# Binder mutations against a Nocardia sensor domain-containing protein

Target sequence: MSFRPVGIAIAAVVLAGCGDSTISGNPTASQSSVTIVHTDSGLTRLLPGASQFPSHYEAVTLPVDAAGQAAGDLDGVLPGATIDPATCAPQAPTAGPVVMVGTDDHARATLTVELVRTDQNLATLRDQLQRCGTVKVARAGANATITTEMDPPPPLDADDTLALRRTVSSESGSAGMTRHMQTLLGQIGDVRINVTYMSFSDGKADAESLDTLFTTAVTKVRKG

Starting binder: MSNDDDFDRKKEEVKAALESGDEDKLKDLFQNINSDLAILFLASYFPGNDDAEEALRLIARIAR

Structure prediction before any mutation:
């Protein structure tokens, strides 16, 4: 069964910074250029399997066309968004993202795994996030405020981890709903692991599933 | 205006636009939409992996 409407072809807004390097390290502009980088097939093999998501989630691997936008949503920043302060724009990865999303329709929530390659270490990211606790983003007339708070790191045997909470509050309801995110970050070499629980309701976060999936993802990347 | 009311309204609008093949409506509905929210709506409409993947590619094209 296919519901493929023929003729829907809307080109991605891809601001290619390849080789010319005006990517996320150019924070003085009032508008962010979030570059969708090429999918690294080595990263795709490092994703957990769909069956490794907790059983109440239905998981899919995102196609490359969608992975960049989904990854931007984990930071609260869509491609082409204006970010204020501009120095709070996320650094572009050197490869990826590759993304899996698990859905829990009953909880109106998702559990997402993102892998990227990056030359930014987590200490540098922590310093940025501490200075970027409140960020305003604007795109296509829609405005949102992103708040980021650091949590104590999880009691995992991981060399480099971060835990954070984010809330994205829309100043206009048309762009999206207020959402709450809990994120665990790990890094092994140049591979950064992001596992995020995102909720569109006021229900209690599924911290157990988040911790379990994060442990699974770190283990998978460590085994290579 | 609550998140629950907005969630239900958008979910029904997405369903109707997908059923009718209304490309202009889909573009309007998915402009600036959060990707995870879009995937939640699509998962309830497209229960198969292959159909969900095609729908996600459509969303990526429309949302750009």
């Amino acid at each position: 069964m296919s519901f493929r409407p023929v003729g829907i072809a809307i080109a991605a807004v891809v601001l290619a910074g390849c080789g010319d390097s005006t990517i996320s390290g150019n924070p003085t502009a009032s508008q962010s250029s979030v570059t969708i980088v090429h999918t690294d097939s080595g990263l795709t093999r490092l994703l957990p399997g769909a069956s490794q998501f907790p059983s109440h989630y239905e998981a899919v691997t995102l196609p490359v066309d969608a992975a960049g936008q989904a990854a931007g949503d984990l930071d609260g920043v869509l491609p082409g968004a204006t970010i204020d302060p501009a120095t709070c724009a996320p650094q572009a990865p050197t490869a990826g993202p590759v993304v899996m999303v698990g859905t829990d329709d009953h909880a109106r929530a998702t559990l997402t795994v993102e892998l990227v390659r990056t030359d930014q270490n987590l200490a540098t990211l922590r310093d940025q996030l501490q200075r970027c606790g409140t960020v305003k983003v604007a795109r296509a007339g829609a405005n949102a405020t992103i708040t980021t708070e650091m949590d104590p790191p999880p009691p995992l045997d991981a060399d480099d981890t971060l835990a954070l909470r984010r809330t994205v509050s829309s100043e206009s309801g048309s762009a999206g709903m207020t959402r709450h995110m809990q994120t665990l970050l790990g890094q092994i070499g140049d591979v950064r692991i992001n596992v995020t629980y995102m909720s569109f309701s006021d229900g209690k976060a599924d911290a157990e599933s988040l911790d379990t999936l994060f442990t699974t993802a770190v283990t998978k990347v460590r085994k290579g | 205006m609550s998140n629950d009311d907005d969630f239900d309204r958008k979910k029904e609008e997405v369903k109707a636009a997908l059923e009718s093949g209304d490309e202009d409506k889909l573009k309007d509905l998915f402009q600036n939409i959060n990707s995870d929210l879009a995937i939640l709506f699509l998962a309830s409409y497209f229960p198969g992996n292959d159909d969900a993947e095609e729908a996600l590619r459509l969303i990526a094209r429309i949302a750009r």

All structures and binding effects here are computational predictions rather than lab measurements.

## Ser35→Val and Asn49→Asp

Consider Ser35→Val with Asn49→Asp, a pair predicted to improve binding. In the binder's third helix, valine gives up serine's side-chain hydrogen bond to target Asp73 but keeps the backbone one, and packs against target Gln69 as well as Ala70. Loop residue Asp49 makes no lasting contact. The added packing may be what helps, though neither mutation is tested alone. Both carry forward.

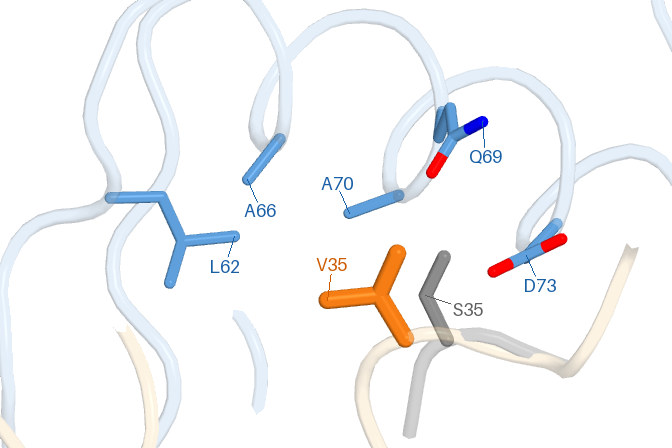
Ser35→Val near target Gln69, Ala70 and Asp73, with the old side chain gray, the new one orange and target residues blue. The close-ups each come from a single predicted structure, whose polar contacts are dashed; a bond that most other predictions lack is treated as absent in the text.

## Phe41→Asn and Arg61→Ile

The Phe41→Asn, Arg61→Ile mutant is predicted to be a much weaker binder than the best design so far. Phe41 only grazes target Met177, and neither new residue holds a target contact, so these contacts explain little. Losing an aromatic ring might unsettle the binder's own packing.

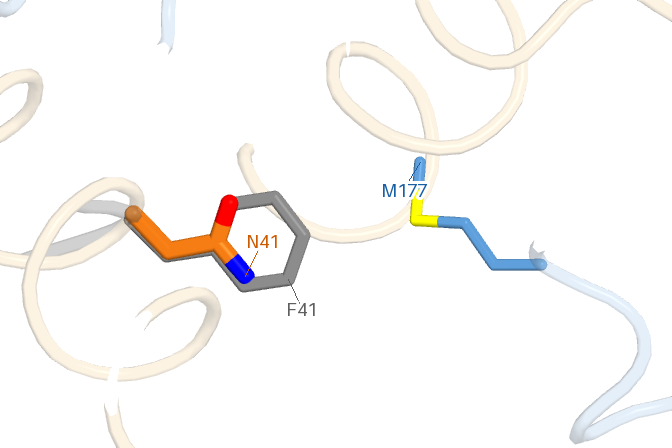
Phe41→Asn beside target Met177.

## Asn3→Arg, Leu40→Tyr and Arg64→Phe

Next come Asn3→Arg, Leu40→Tyr and Arg64→Phe, and the modelled binding is far looser. No reliable bound arrangement emerges. Asn3 had hydrogen-bonded to the backbone of target Thr178, while Leu40 sat against target Thr103, Arg108, Ala109, Thr110 and Phe200. Tyrosine may be too bulky there, although the other mutations, including the one at the noncontacting C-terminus, could contribute.

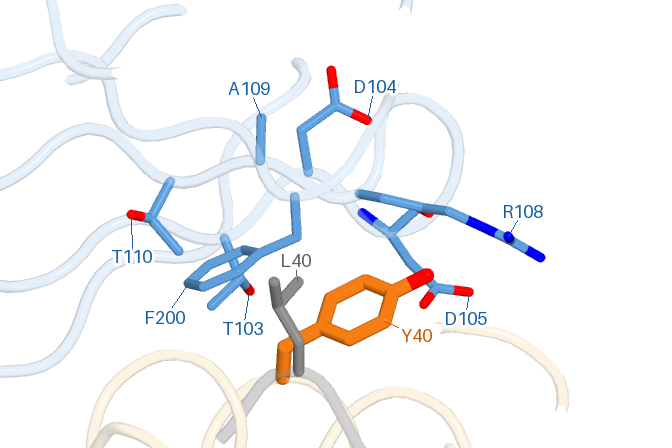
Leu40→Tyr laid onto the earlier design's pose, near target Thr103, Arg108 and Thr110.

## Asn32→Leu, Asn34→Pro and Ala60→Asp

Carrying Asn32→Leu, Asn34→Pro and Ala60→Asp, the modelled complex appears more stable than the best design so far. Pro34 retains contact with target Asp73 and Phe200, adds Arg179, and may stiffen the loop leading into the third helix. Leu32 loses a hydrogen bond to target Arg139. Asp60 packs on target Pro63, though close to the like-charged Asp65. The credit cannot be divided, and all three are kept.

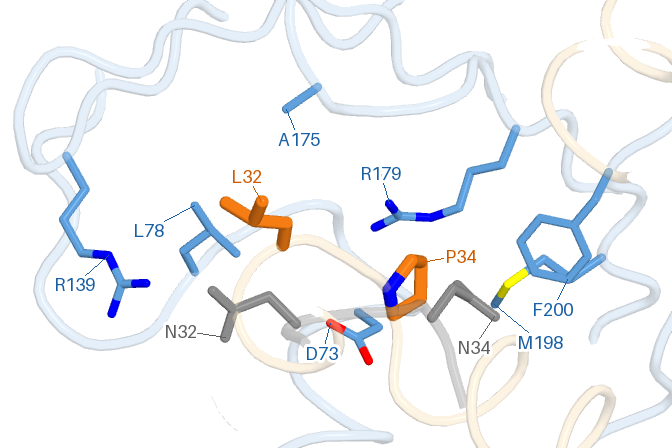
Asn34→Pro and Asn32→Leu near target Asp73, Arg139, Arg179 and Phe200.

## Leu40→Ile and Ala63→Leu

The Leu40→Ile, Ala63→Leu mutant shows essentially unchanged predicted binding. Isoleucine keeps target Thr103, Ala109 and Phe200 and trades Arg108 for Thr110, suggesting that a similarly sized aliphatic group fits. Leu63 reaches target Ala66 with no net benefit. Neither is retained.

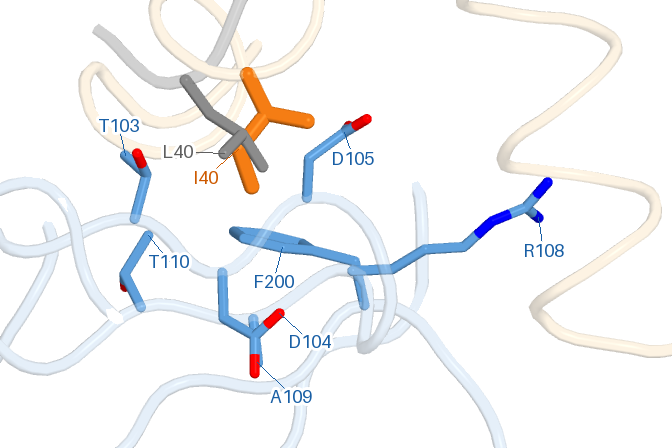
Leu40→Ile among target Thr103, Ala109, Thr110 and Phe200.

## Asp36→Pro, Leu40→Ile and Tyr45→Asn

Consider Asp36→Pro, Leu40→Ile and Tyr45→Asn, which together leave predicted binding about where it was. Proline cannot make aspartate's hydrogen bonds to target Thr110 and Thr112, yet still packs on Val101, Thr110 and Met198, so those bonds seem dispensable. Ile40 stays against target Thr103, and position 45 remains off the interface. The set is dropped.

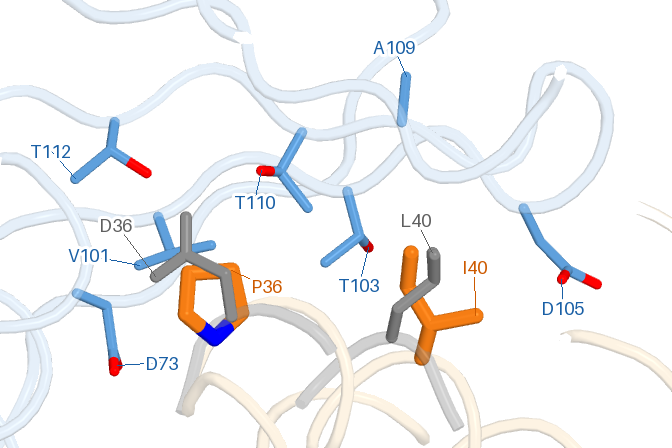
Asp36→Pro and Leu40→Ile near target Val101, Thr103, Thr110 and Thr112.

## Ser2→His, Leu37→Tyr and Tyr45→Gln

The Ser2→His, Leu37→Tyr, Tyr45→Gln mutant is computed to bind much more weakly than the best design so far. Tyr37 touches target Met177 and Phe200 just as leucine does, while His2 and Gln45 have no stable partners. The contacts don't account for the drop, though a large ring with a hydroxyl may suit that nonpolar patch poorly.

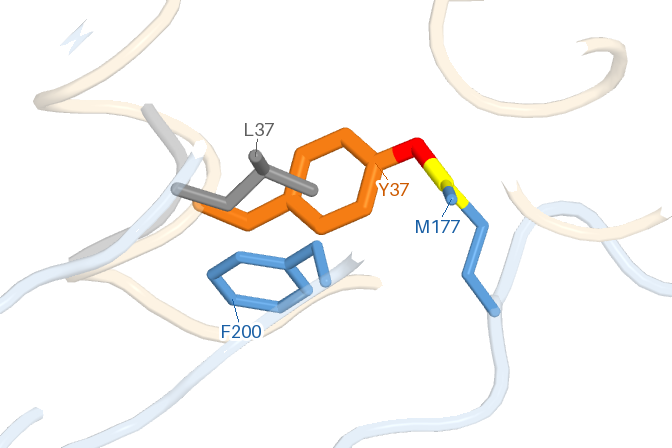
Leu37→Tyr against target Met177 and Phe200.

## Lys10→Tyr and Asp36→Pro

Here the mutations are Lys10→Tyr and Asp36→Pro, and the result is a tighter predicted binder. In the first helix, Lys10 only brushes target Ala175, whereas tyrosine packs on Met177, a good partner for an aromatic ring. Pro36 rests on target Thr110 and Met198, and binder Pro34 now reaches that methionine too. Since Pro36 appeared earlier in a neutral mutant, Tyr10 is a plausible contributor, but it is not isolated. Both join the best design so far.

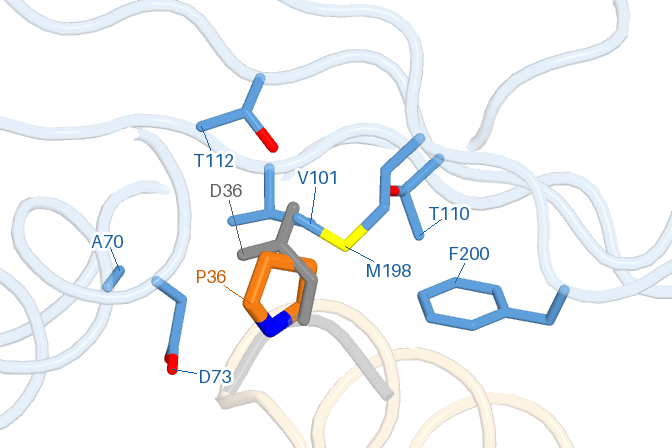
Asp36→Pro near target Thr110, Thr112 and Met198.

## Ile39→Gln, Leu40→Phe and Ser44→Ala

With Ile39→Gln, Leu40→Phe and Ser44→Ala, the modelled complex appears far less stable. The binder finds no convincing placement. Ile39 had covered target Leu62, Val101 and Thr103, a largely nonpolar surface that probably suits an amide poorly, while Ser44 only skimmed target Asp105. This is also the second aromatic at position 40 to accompany a lost pose, consistent with limited room.

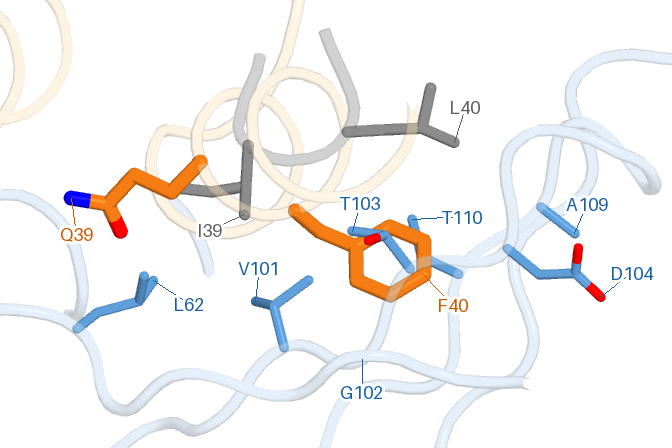
Leu40→Phe and Ile39→Gln laid onto the earlier design's pose, near target Leu62, Val101 and Thr103.

## Asn3→Gln and Pro36→Asn

The Asn3→Gln, Pro36→Asn mutant shows little change in predicted binding. Gln3 adds hydrogen bonds to target His180 and the Phe200 backbone, and Asn36 restores those to target Thr110 and Thr112. However, the binder shifts, and its Pro34 and Ile39 lose some packing. Extra hydrogen bonds may also gain little when they replace bonds to water. Neither mutation is kept.

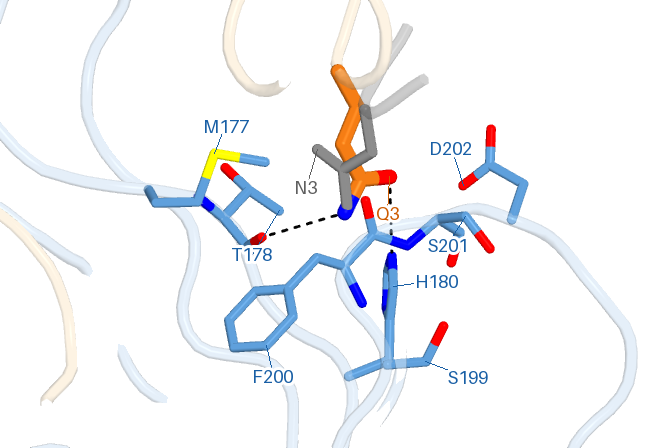
Asn3→Gln near target Thr178, His180 and Phe200.

## Asp4→Asn and Pro34→Leu

Consider Asp4→Asn with Pro34→Leu, which sharply worsens predicted binding. Neutral Asn4 escapes the like charge of target Asp202 but forfeits the salt bridge to Arg108. Leu34 loses target Phe200 and frees the backbone from proline's constraint, and the binder moves. The lost charge pair is a reasonable suspect, though either mutation could matter.

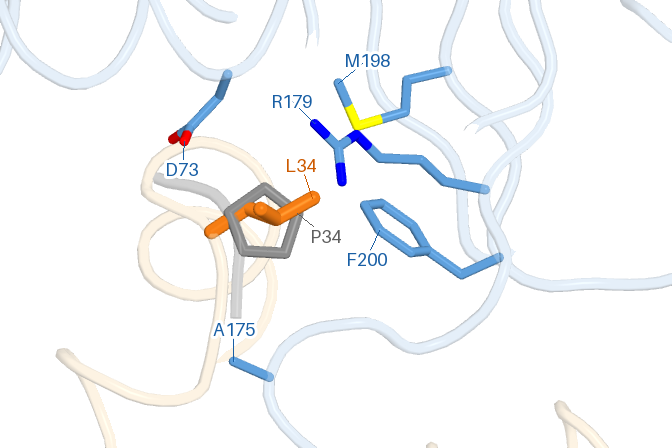
Pro34→Leu near target Asp73, Arg179, Met198 and Phe200.

## Asp8→Glu and Ala43→Glu

The Asp8→Glu, Ala43→Glu mutant is a far weaker predicted binder than the best design so far. No dependable pose remains. Asp8 had formed a salt bridge with target Arg108, and glutamate keeps the charge but changes the reach. Ala43 lay just beside target Glu58 and Thr103, where glutamate could bring both crowding and repulsion.

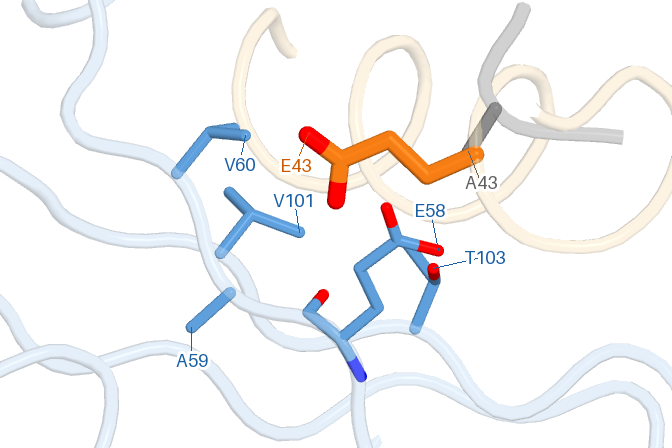
Ala43→Glu laid onto the earlier design's pose, near target Glu58 and Thr103.

## Pro34→Ser and Pro36→Gln

Now it is Pro34→Ser with Pro36→Gln, and modelled binding is about as tight as in the best design so far. The pose shifts: Ser34 loses target Met198 and Phe200, while Gln36 gains packing on target Val101 and a hydrogen bond to the Ala70 backbone. Binder Lys11 also loses its salt bridge to target Asp105. Neither proline looks essential, so lost rigidity or Phe200 contact alone is unlikely to explain the Leu34 mutant. Both prolines stay.

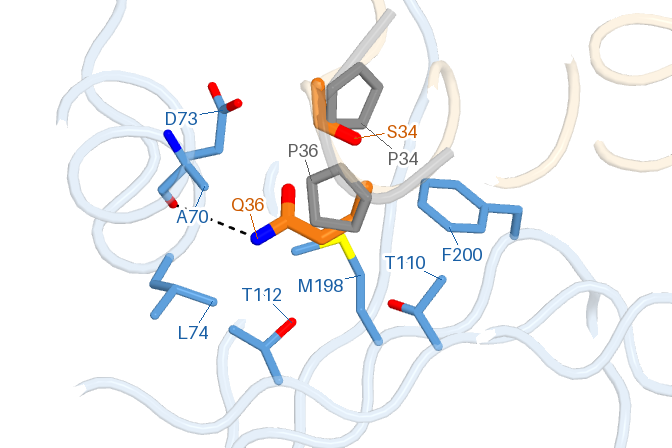
Pro36→Gln and Pro34→Ser near target Ala70, Asp73, Met198 and Phe200.

## Phe7→Ser and Gly48→Lys

Carrying Phe7→Ser and Gly48→Lys, the modelled complex appears much less stable. Phe7 spans target Arg108 and Phe200, whereas serine touches only Phe200. The binder shifts, and its Leu37 leaves target Met177. Losing the ring is a likely cause, although replacing glycine could strain the loop at position 48, which has no steady target contact.

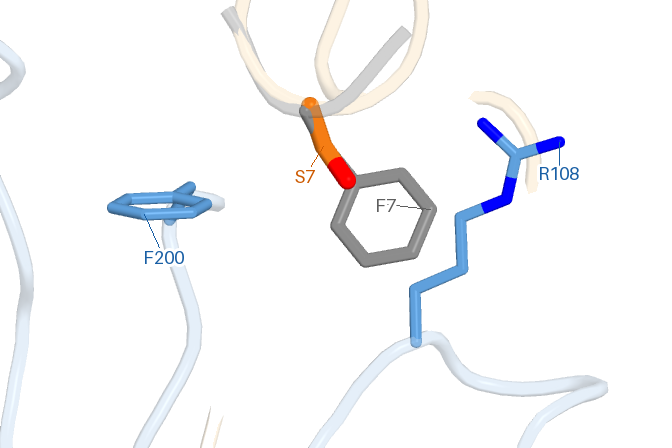
Phe7→Ser near target Arg108 and Phe200, with the old binder laid onto the new pose.

## Asn3→Gln and Phe7→Trp

The Asn3→Gln, Phe7→Trp mutant shows roughly unchanged predicted binding. Tryptophan preserves packing on target Arg108 and Phe200 and adds Met177, supporting a preference for an aromatic here. Gln3 makes only glancing contacts this time, without the hydrogen bond to target Thr178. Neither is adopted.

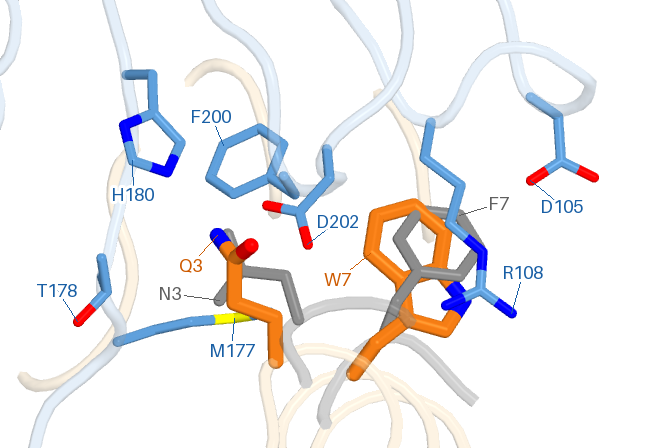
Asn3→Gln and Phe7→Trp near target Arg108, Met177, Thr178 and Phe200.

## Pro36→Ser and Ile59→Leu

Consider Pro36→Ser with Ile59→Leu, which leaves predicted binding much the same. Ser36 hydrogen-bonds to target Thr110 and trades Met198 for Val101, again suggesting a tolerant position. In the fourth helix, Leu59 touches target Ala66 instead of Pro63. Neither carries forward.

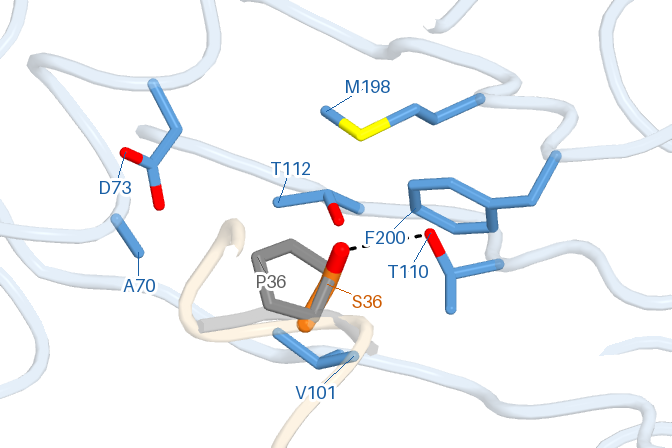
Pro36→Ser near target Val101, Thr110 and Met198.

## What the predictions favor

The best design overall is the Lys10→Tyr, Asp36→Pro mutant, which also inherits Asn32→Leu, Asn34→Pro, Ser35→Val, Asn49→Asp and Ala60→Asp. It is predicted to bind far better than the starting binder.

Final sequence: MSNDDDFDRYKEEVKAALESGDEDKLKDLFQLIPVPLAILFLASYFPGDDDAEEALRLIDRIAR

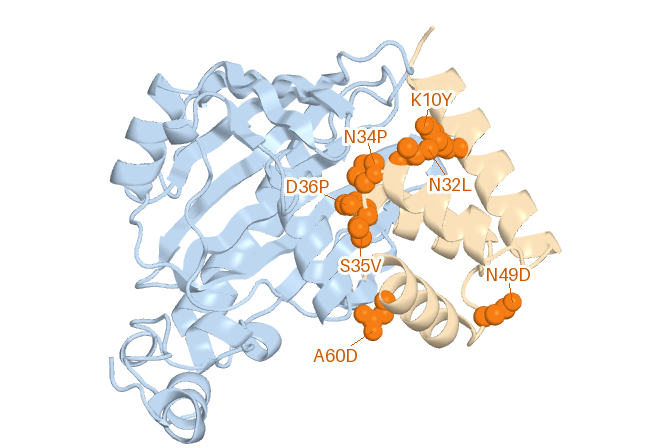
The final complex, with the target pale blue, the binder pale orange and side chains that differ from the start as orange spheres.

The binder's first and third helices carry most of the interface. In the first, the predictions favor aromatics at positions 7 and 10, against target Arg108, Phe200 and Met177. They also favor keeping Asp4 and Asp8 paired with target Arg108.

In and just before the third helix, they favor compact nonpolar residues: Pro34 and Val35 by target Asp73, Leu37 on target Met177 and Phe200, Ile39 on target Leu62 and Val101, and leucine or isoleucine at 40 over target Thr103. Position 36 accepts proline or several polar residues, and extra hydrogen bonds there bring no clear gain.

The changes to avoid are aromatics at 37 or 40, polar residues at 7, 39 or 41, an acid at 43, and loss of the charge at 4. Each was tested only alongside other mutations, so these warnings remain inferences.